A nanobody against a MarR family regulator: substitution trials

The target is a MarR family transcriptional regulator from a Chloroflexota bacterium, and the chain used here may be only one domain of it. Proteins of this family are best known as bacterial DNA-binding regulators of gene expression.

Target sequence: MPGQMYDPAIQRAVLEKLARWRQLPEGDLIGMLSPVERLRYRPEALDDLEWDGLIVARDAGDERVVSITEAGEAWLRQRGGIQSEGGGAA

The binder is a nanobody, a single antibody domain that usually meets its target through three loops, CDR1, CDR2 and CDR3.

Starting nanobody sequence: QVQLQESGGGLVQAGGSLRLSCAASGSGVRLNLVTWYRQAPGKQREWVATMNRRGMIFYASSVEGRFTLSRDNAKNTVYLQMNSLKPEDTAVYYCNLLYRGTEYWGQGTQVTVSS

Folding the sequences together gives this model.
Amino acid sequence: MPGQMYDPAIQRAVLEKLARWRQLPEGDLIGMLSPVERLRYRPEALDDLEWDGLIVARDAGDERVVSITEAGEAWLRQRGGIQSEGGGAA
Amino acid sequence: QVQLQESGGGLVQAGGSLRLSCAASGSGVRLNLVTWYRQAPGKQREWVATMNRRGMIFYASSVEGRFTLSRDNAKNTVYLQMNSLKPEDTAVYYCNLLYRGTEYWGQGTQVTVSS
């Protein structure tokens, strides 16, 4: 089943960037990830999010342009919540 | 070849309920990633709810707790149960299916909630 095994932390990070910026070319999105997140990032993250209806990916020449959907924003509200202080390492 | 048909709209008093249906027809098509939108006169289209391929369901904050999506795979139909309706819910409701990279839209069904 596509997407079932993907890293939820990367899914959250991707959705958070898209919630702030609404729409980003894929290269820009990856560049906004932290160094740790970029090491864990795989292109399948976007495929999984699109499969779940949380983003829409559109070809725009040489790269994809990625937008968050309303379902993606709702996912953040339900699962992500407000990030709590106390556990975070950079 | 894929066609969607919404039904179940109508006139209802505030506090009432309606059940909208979105039925798909076409060879092999499945209602796996379905979104309801609505559009009131003079306003932009508003997202209402999405059911994804895993059966996860997401609602707009304005309808959460009042609206329920469900799916009947045998009938290839998705339902939007709308309870505790408010005049603000008045709109044309559209069903959207994303199938094999293509969006399909129904023609819409009018919901009118009188105060």

The site on the target combines two helical stretches with flexible segments. One stretch carries the acidic residues Asp48, Glu50 and Asp52 around Trp51, followed by Gly53 and Leu54 in a loop. The other runs from Glu70 to Gln78 and offers Ala71, Ala74, Trp75 and Arg77. Loop residues Met1 to Met5 and Gly80 to Ser84 complete the site, which is therefore partly acidic and partly greasy. Both chains are numbered sequentially.

The complexes described here are models, and every effect on binding is a computed expectation, not a laboratory result. The starting design had no pose reliable enough for its contacts to be read. Each trial was compared with the current lead, and a variant replaced that lead only if it ranked better.

1. Trial 1 combined Arg54Asn + Met56Val, both in the binder's CDR2. The first substitution replaced a long, positively charged side chain with a short neutral one, and the second trimmed a flexible greasy side chain. What the old residues touched was unknown. The variant was predicted to bind worse, so the starting design remained the current lead. The new model gave no reliable contacts either, so the result has no structural explanation, and the two substitutions cannot be separated.

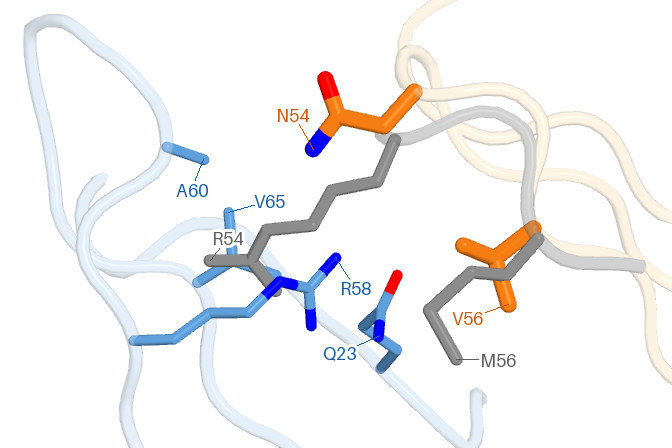
Close-up of Arg54Asn + Met56Val, with the old side chains in gray, the new ones in orange and the target's Gln23, Arg58, Ala60 and Val65 in blue. Dashes in these pictures mark polar contacts in a single prediction; a bond that most other predictions lack is treated as absent in the text.

2. Trial 2 made a single substitution, Arg54Ser, at the same CDR2 arginine. Serine is small and polar but has no charge. Again, the old residue's contacts could not be read. Predicted affinity was lower, and the lead was unchanged. The variant's pose was also unreliable. Losing a positive charge might matter beside an acidic patch, but no contacts were available to support that.

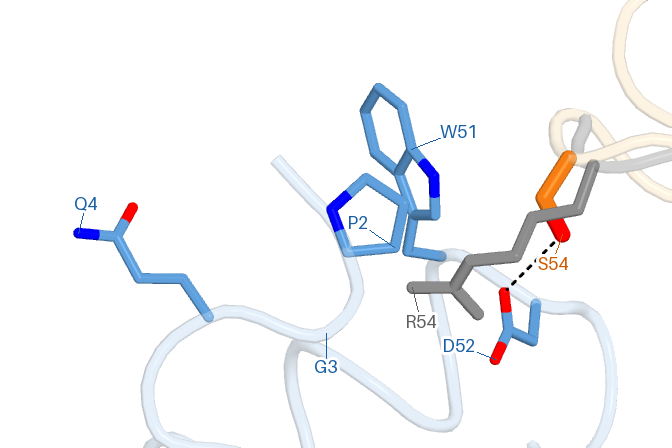
Close-up of Arg54Ser, with the target's Pro2, Gly3, Gln4, Trp51 and Asp52.

3. Trial 3 tested Phe58Pro, near the end of CDR2. It exchanged a large aromatic side chain for a compact ring that also restricts the backbone. No dependable contacts were known for Phe58 at this stage. The modelled interface deteriorated, and the starting design stayed in the lead. The loss of aromatic surface is a possible reason, though the variant gave no clear pose to confirm it.

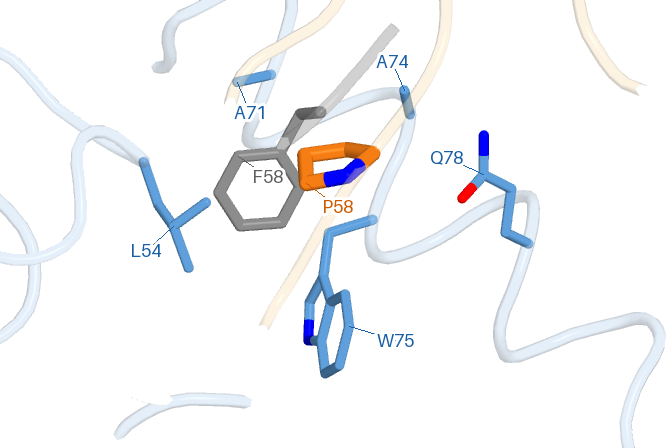
Close-up of Phe58Pro, with the target's Leu54, Ala71, Ala74, Trp75 and Gln78.

4. Trial 4 introduced Asn52Ser, also in CDR2. Both residues are polar, but serine is smaller. The contacts of Asn52 were unknown. The variant was predicted to bind better and became the current lead. In its model, the binder's Ser52 hydrogen-bonded to the target's Asp52 and lay against it. A short polar side chain probably suits this close approach to an acidic residue.

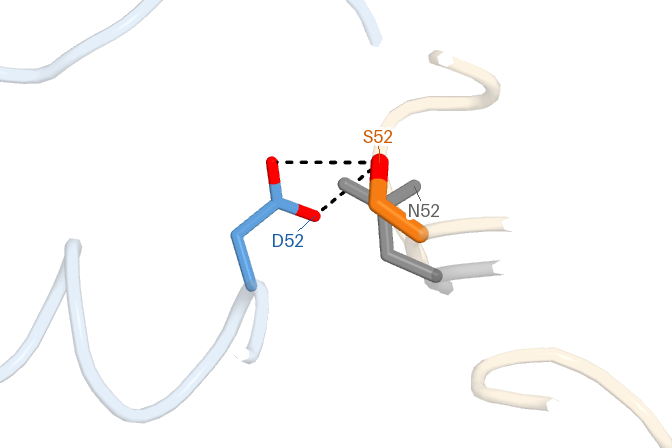
Close-up of Asn52Ser, with the target's Asp52.

5. Trial 5 tested Val34Ile in CDR1, adding slightly more greasy bulk. In the current lead, Val34 had no lasting contact with the target. Predicted affinity was essentially unchanged, and the substitution was not carried forward. Ile34 made no lasting contact either, which fits the flat result.

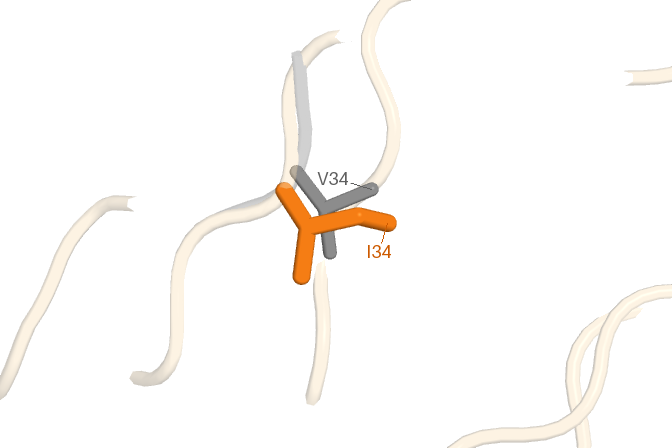
Close-up of Val34Ile, with no target residue close enough to be drawn.

6. Trial 6 paired Thr50Lys + Phe58Pro in CDR2. Thr50 had rested on the target's Ala71, while Phe58 had covered Leu54, Ala71, Ala74, Trp75 and Gln78. The pair was predicted to bind far worse, and the lead stood. No trustworthy contacts remained at either position. Removing the aromatic ring from a largely greasy surface may have contributed, but the lysine was not tested alone, so the blame cannot be divided.

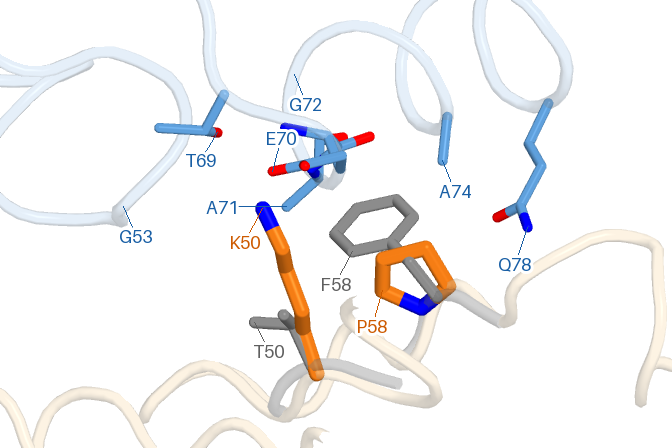
Close-up of Thr50Lys + Phe58Pro, with the target's Gly53, Thr69, Glu70, Ala71, Gly72, Ala74 and Gln78.

7. Trial 7 replaced the serine gained earlier: Ser52Gly. That serine had hydrogen-bonded to the target's Asp52 and lain against it. The modelled interface deteriorated severely, so Ser52 was kept. The variant had no dependable pose. Glycine has no side chain with which to form the hydrogen bond, which is a likely part of the reason.

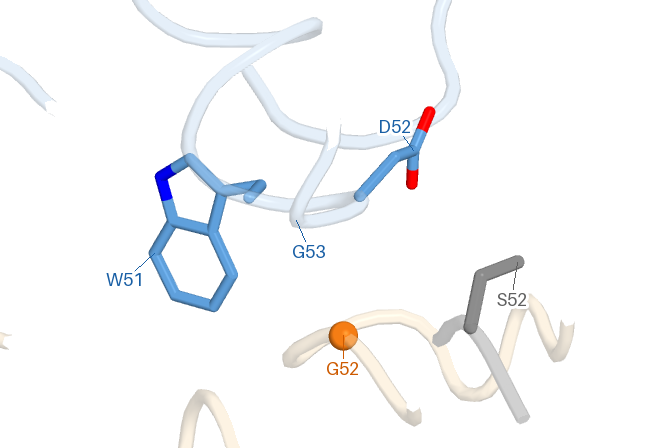
Close-up of Ser52Gly, with the target's Trp51, Asp52 and Gly53.

8. Trial 8 combined Ser52Glu + Phe58Met. The serine's partner was the target's Asp52, and the phenylalanine covered Leu54, Ala71, Ala74, Trp75 and Gln78. Predicted affinity decreased sharply, and neither substitution was carried forward. The model no longer showed reliable contacts at these positions. Glutamate would bring a negative charge towards an aspartate, so repulsion is plausible, but the loss of the aromatic ring happened at the same time.

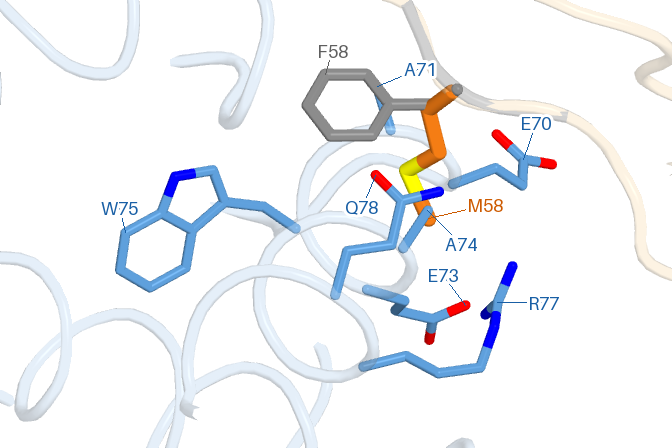
Close-up of Ser52Glu + Phe58Met, with the target's Glu70, Ala71, Glu73, Ala74, Trp75, Arg77 and Gln78.

9. Trial 9 joined Leu33Ala in CDR1 + Ser52Arg in CDR2. Leu33 had packed against the target's Asp52 and Gly53, and Ser52 had bonded to Asp52. The double variant was predicted to bind far worse, leaving the lead in place. No clear pose survived. Arginine has the opposite charge to aspartate, yet that did not rescue the variant. Its bulk may have been a poor fit where serine sat, although the shortened Leu33 could equally have contributed.

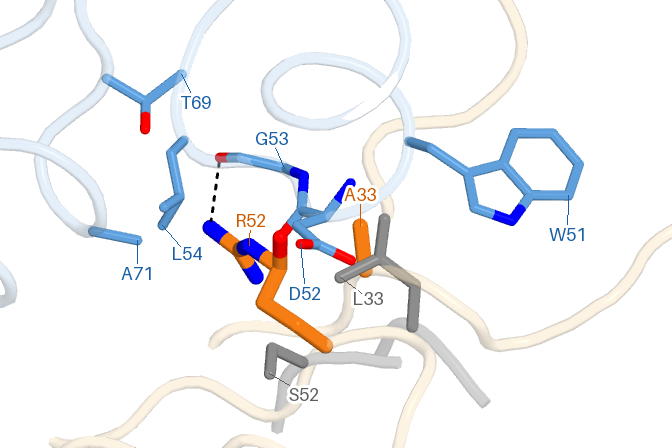
Close-up of Leu33Ala + Ser52Arg, with the target's Trp51, Asp52, Gly53, Leu54, Thr69 and Ala71.

10. Trial 10 tested Arg53Tyr in CDR2. The side chain of Arg53 had hydrogen-bonded to the backbone of the target's Trp51 and packed on that residue, while the backbone of Arg53 had bonded to Asp52. Predicted affinity was much lower, and Arg53 stayed. The new tyrosine had no readable contacts. It lacks arginine's charged group with its several hydrogen-bonding positions, which may be what this spot requires.

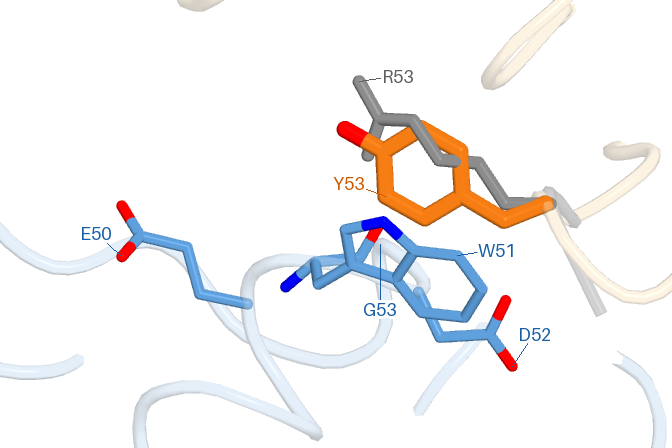
Close-up of Arg53Tyr, with the target's Glu50, Trp51, Asp52 and Gly53.

11. Trial 11 paired Arg53Met + Ile57Val. Arg53 still had its contacts with the target's Trp51 and Asp52, whereas Ile57 made only a marginal contact with Gln78. The outcome was a large predicted loss of affinity, and the lead did not change. No reliable pose was left to inspect. Methionine cannot replace arginine's polar contacts, a likely factor, but the change at position 57 was not isolated.

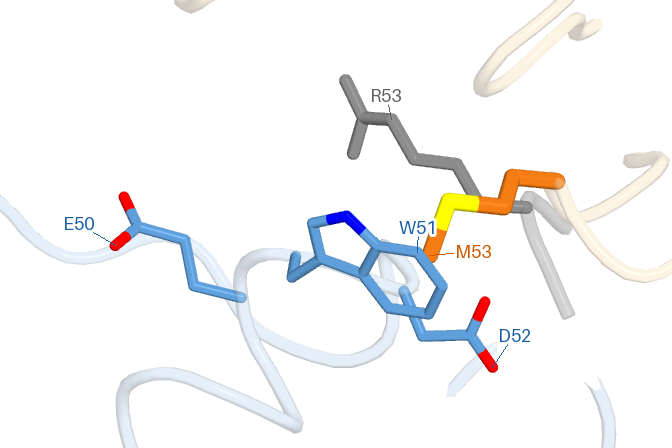
Close-up of Arg53Met + Ile57Val, centred on position 53, with the target's Glu50, Trp51 and Asp52.

12. Trial 12 introduced Met56Trp in CDR2, exchanging a flexible greasy side chain for a broad aromatic one. Met56 had packed on the target's Trp75. The variant was predicted to bind better and became the current lead. Trp56 kept the contact with Trp75 and added Met5 and Arg79. Its larger surface probably allowed it to cover more of the target.

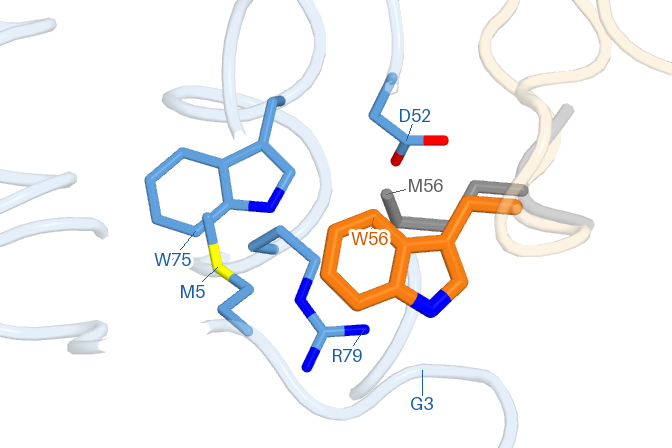
Close-up of Met56Trp, with the target's Gly3, Met5, Asp52, Trp75 and Arg79.

13. Trial 13 combined Arg54Tyr + Phe58Ser. Arg54 had formed salt bridges with the target's Asp48 and Asp52, a hydrogen bond to the backbone of Gln4 and a backbone hydrogen bond to Asp52, besides packing along Pro2 to Met5, Trp51 and Asp52. Phe58 had covered Leu54, Ala71, Ala74 and Trp75. The modelled interface deteriorated greatly, and both old residues were retained. The variant had no dependable pose. Tyrosine cannot supply the positive charge for those salt bridges, and serine offers little greasy surface; either loss, or both, could be responsible.

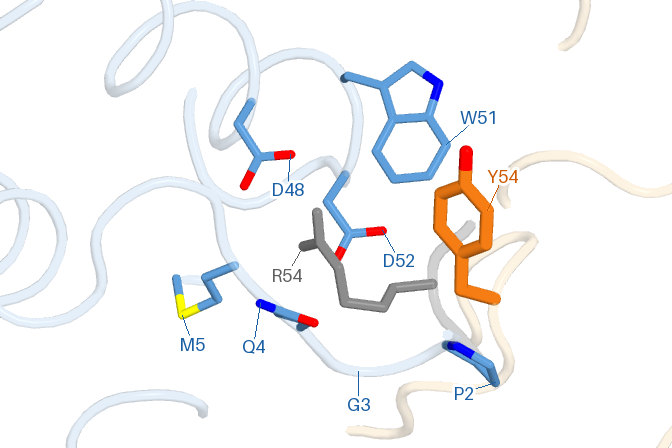
Close-up of Arg54Tyr + Phe58Ser, centred on position 54, with the target's Pro2, Gly3, Gln4, Met5, Asp48, Trp51 and Asp52.

14. Trial 14 paired Val34Ile + Ile57Leu. Val34 had no lasting target contact, and Ile57 only grazed Gln78. Predicted affinity increased, and both substitutions entered the new current lead. Ile34 still touched nothing steadily. Leu57 packed on the target's Ile82, Gln83 and Ser84, and its backbone hydrogen-bonded to Gln78 and to the backbone of Ile82. Elsewhere, the binder's Trp47, Phe58 and Tyr59 gained contacts with Ala71, Gly81 and Ile82 respectively, while Leu33 lost its packing on Asp52. Since Val34Ile alone had been neutral in an earlier lead, Leu57 is the likelier contributor, though it was never tested by itself.

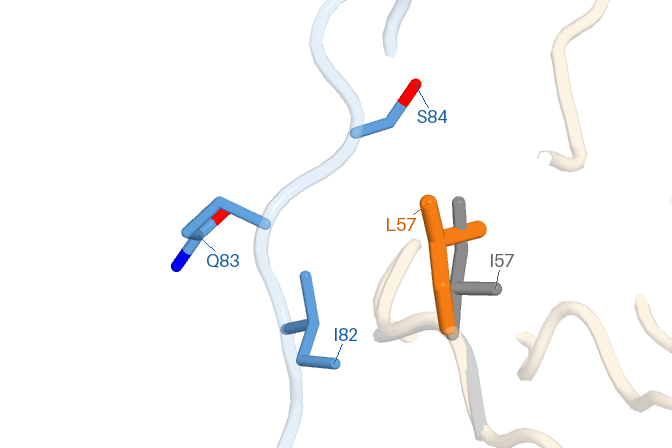
Close-up of the Ile57Leu part of Val34Ile + Ile57Leu, with the target's Ile82, Gln83 and Ser84.

15. Trial 15 tested Gly101Arg in CDR3, placing a long charged side chain where there had been none. Gly101 had no steady contact with the target. The variant was predicted to bind worse, so the glycine was kept. Arg101 made no steady contact either. Instead, Trp56 lost its packing on the target's Gly81, and the backbone of Leu57 lost its hydrogen bonds to Gln78 and Ile82. These losses fit the result, but the contacts do not show how the arginine might have caused them.

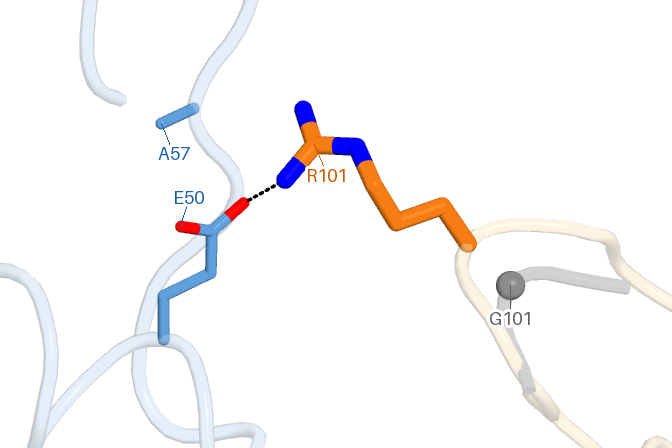
Close-up of Gly101Arg, with the target's Glu50 and Ala57.

16. Trial 16 returned to CDR2 with Ser52Tyr. The serine was still bonded to the target's Asp52 and resting against it. Predicted affinity fell steeply, and Ser52 remained. No reliable pose was available for the variant. Tyrosine also carries a hydroxyl group, so its much greater size is the more likely problem.

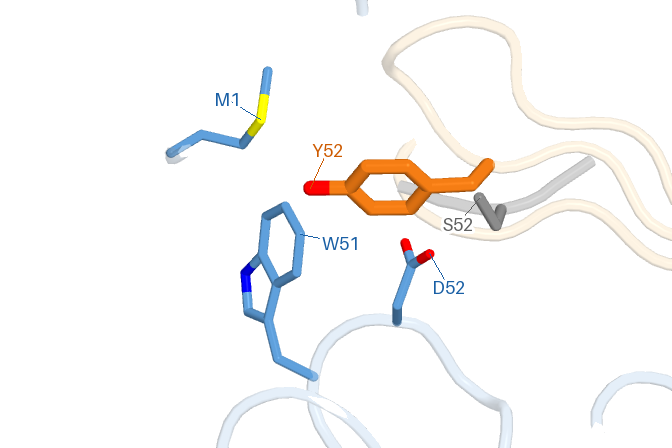
Close-up of Ser52Tyr, with the target's Met1, Trp51 and Asp52.

17. Trial 17 made the mildest swap tried at its position, Arg53Lys, which preserved the positive charge. Arg53 had bonded through its side chain to the backbone of the target's Trp51, packed on that residue, and bonded through its own backbone to Asp52. The variant was nevertheless predicted to bind far worse, and the lead held. Its contacts could not be read with confidence. Charge alone therefore seems insufficient here; arginine's larger group, with more hydrogen-bonding positions, may be needed.

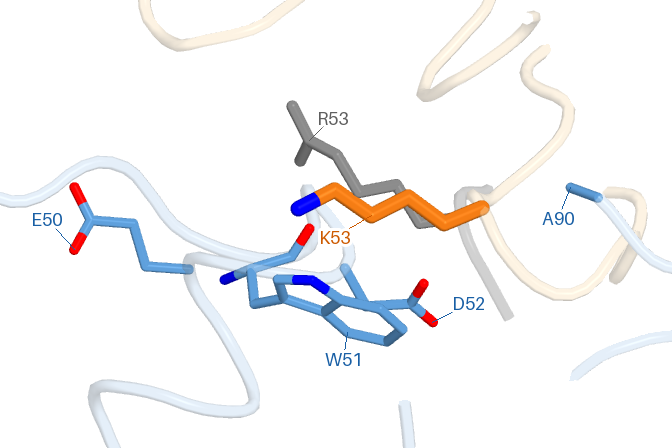
Close-up of Arg53Lys, with the target's Glu50, Trp51, Asp52 and Ala90.

18. Trial 18 tested Leu98Glu in CDR3, turning a greasy side chain into a negatively charged one. Leu98 had no steady contact with the target. The computed outcome was about level with the current lead, so leucine was retained. Glu98 also stayed clear of any steady contact, consistent with a position that matters little to this interface.

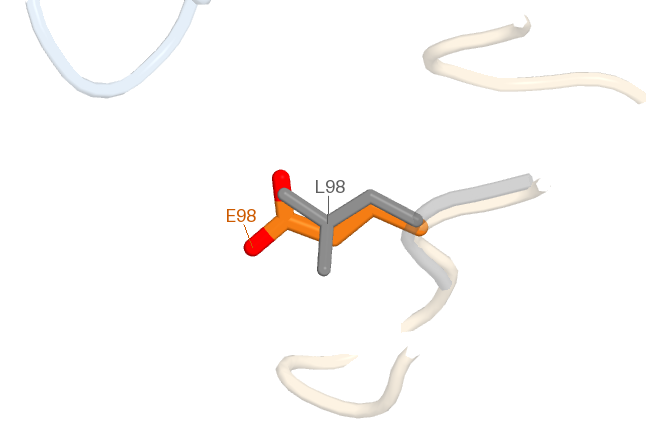
Close-up of Leu98Glu, with no target residue close enough to be drawn.

The best design overall was the lead from trial 14, carrying Val34Ile, Asn52Ser, Met56Trp and Ile57Leu. It was predicted to bind far better than the starting design, with moderate confidence in its modelled interface.

Final nanobody sequence: QVQLQESGGGLVQAGGSLRLSCAASGSGVRLNLITWYRQAPGKQREWVATMSRRGWLFYASSVEGRFTLSRDNAKNTVYLQMNSLKPEDTAVYYCNLLYRGTEYWGQGTQVTVSS

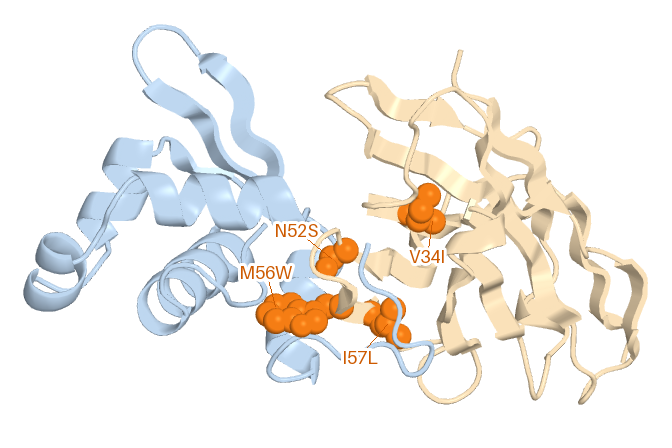
The whole final complex, with the target in pale blue, the binder in pale orange and the side chains that differ from the starting design as orange spheres.

What this target wants from a binder, as far as the predictions go, is a CDR2 that matches two kinds of surface. Towards the acidic patch, they favor a small polar residue at position 52. Serine outranked asparagine, while glycine and tyrosine alone were much worse; glutamate and arginine also fared badly, but only alongside other substitutions. Position 53 favors arginine specifically, since neither tyrosine nor lysine could stand in for it. Position 54 also favors arginine, which forms salt bridges with the target's Asp48 and Asp52. Serine alone ranked worse there, though without a readable pose, and asparagine and tyrosine were tested only in pairs.

Towards the greasy surface around the target's Ala71, Ala74 and Trp75, the predictions favor broad side chains: tryptophan at 56 and phenylalanine at 58. Proline at 58 ranked worse even alone, while methionine and serine failed only in combinations. Leucine at 57 appears helpful beside Ile82, with the caution that it arrived together with Ile34. Thr50 and Leu33 also touch the target, but their replacements were never isolated.

Outside CDR2, framework residues Trp47, Ser61 and Glu64 contribute modelled contacts, including a salt bridge from Glu64 to the target's Arg77, though none was varied. Positions 34 and 98 seem tolerant of the single changes tried. The predictions advise against arginine at 101, bulk or a missing side chain at 52, and the loss of arginine at 53 or 54.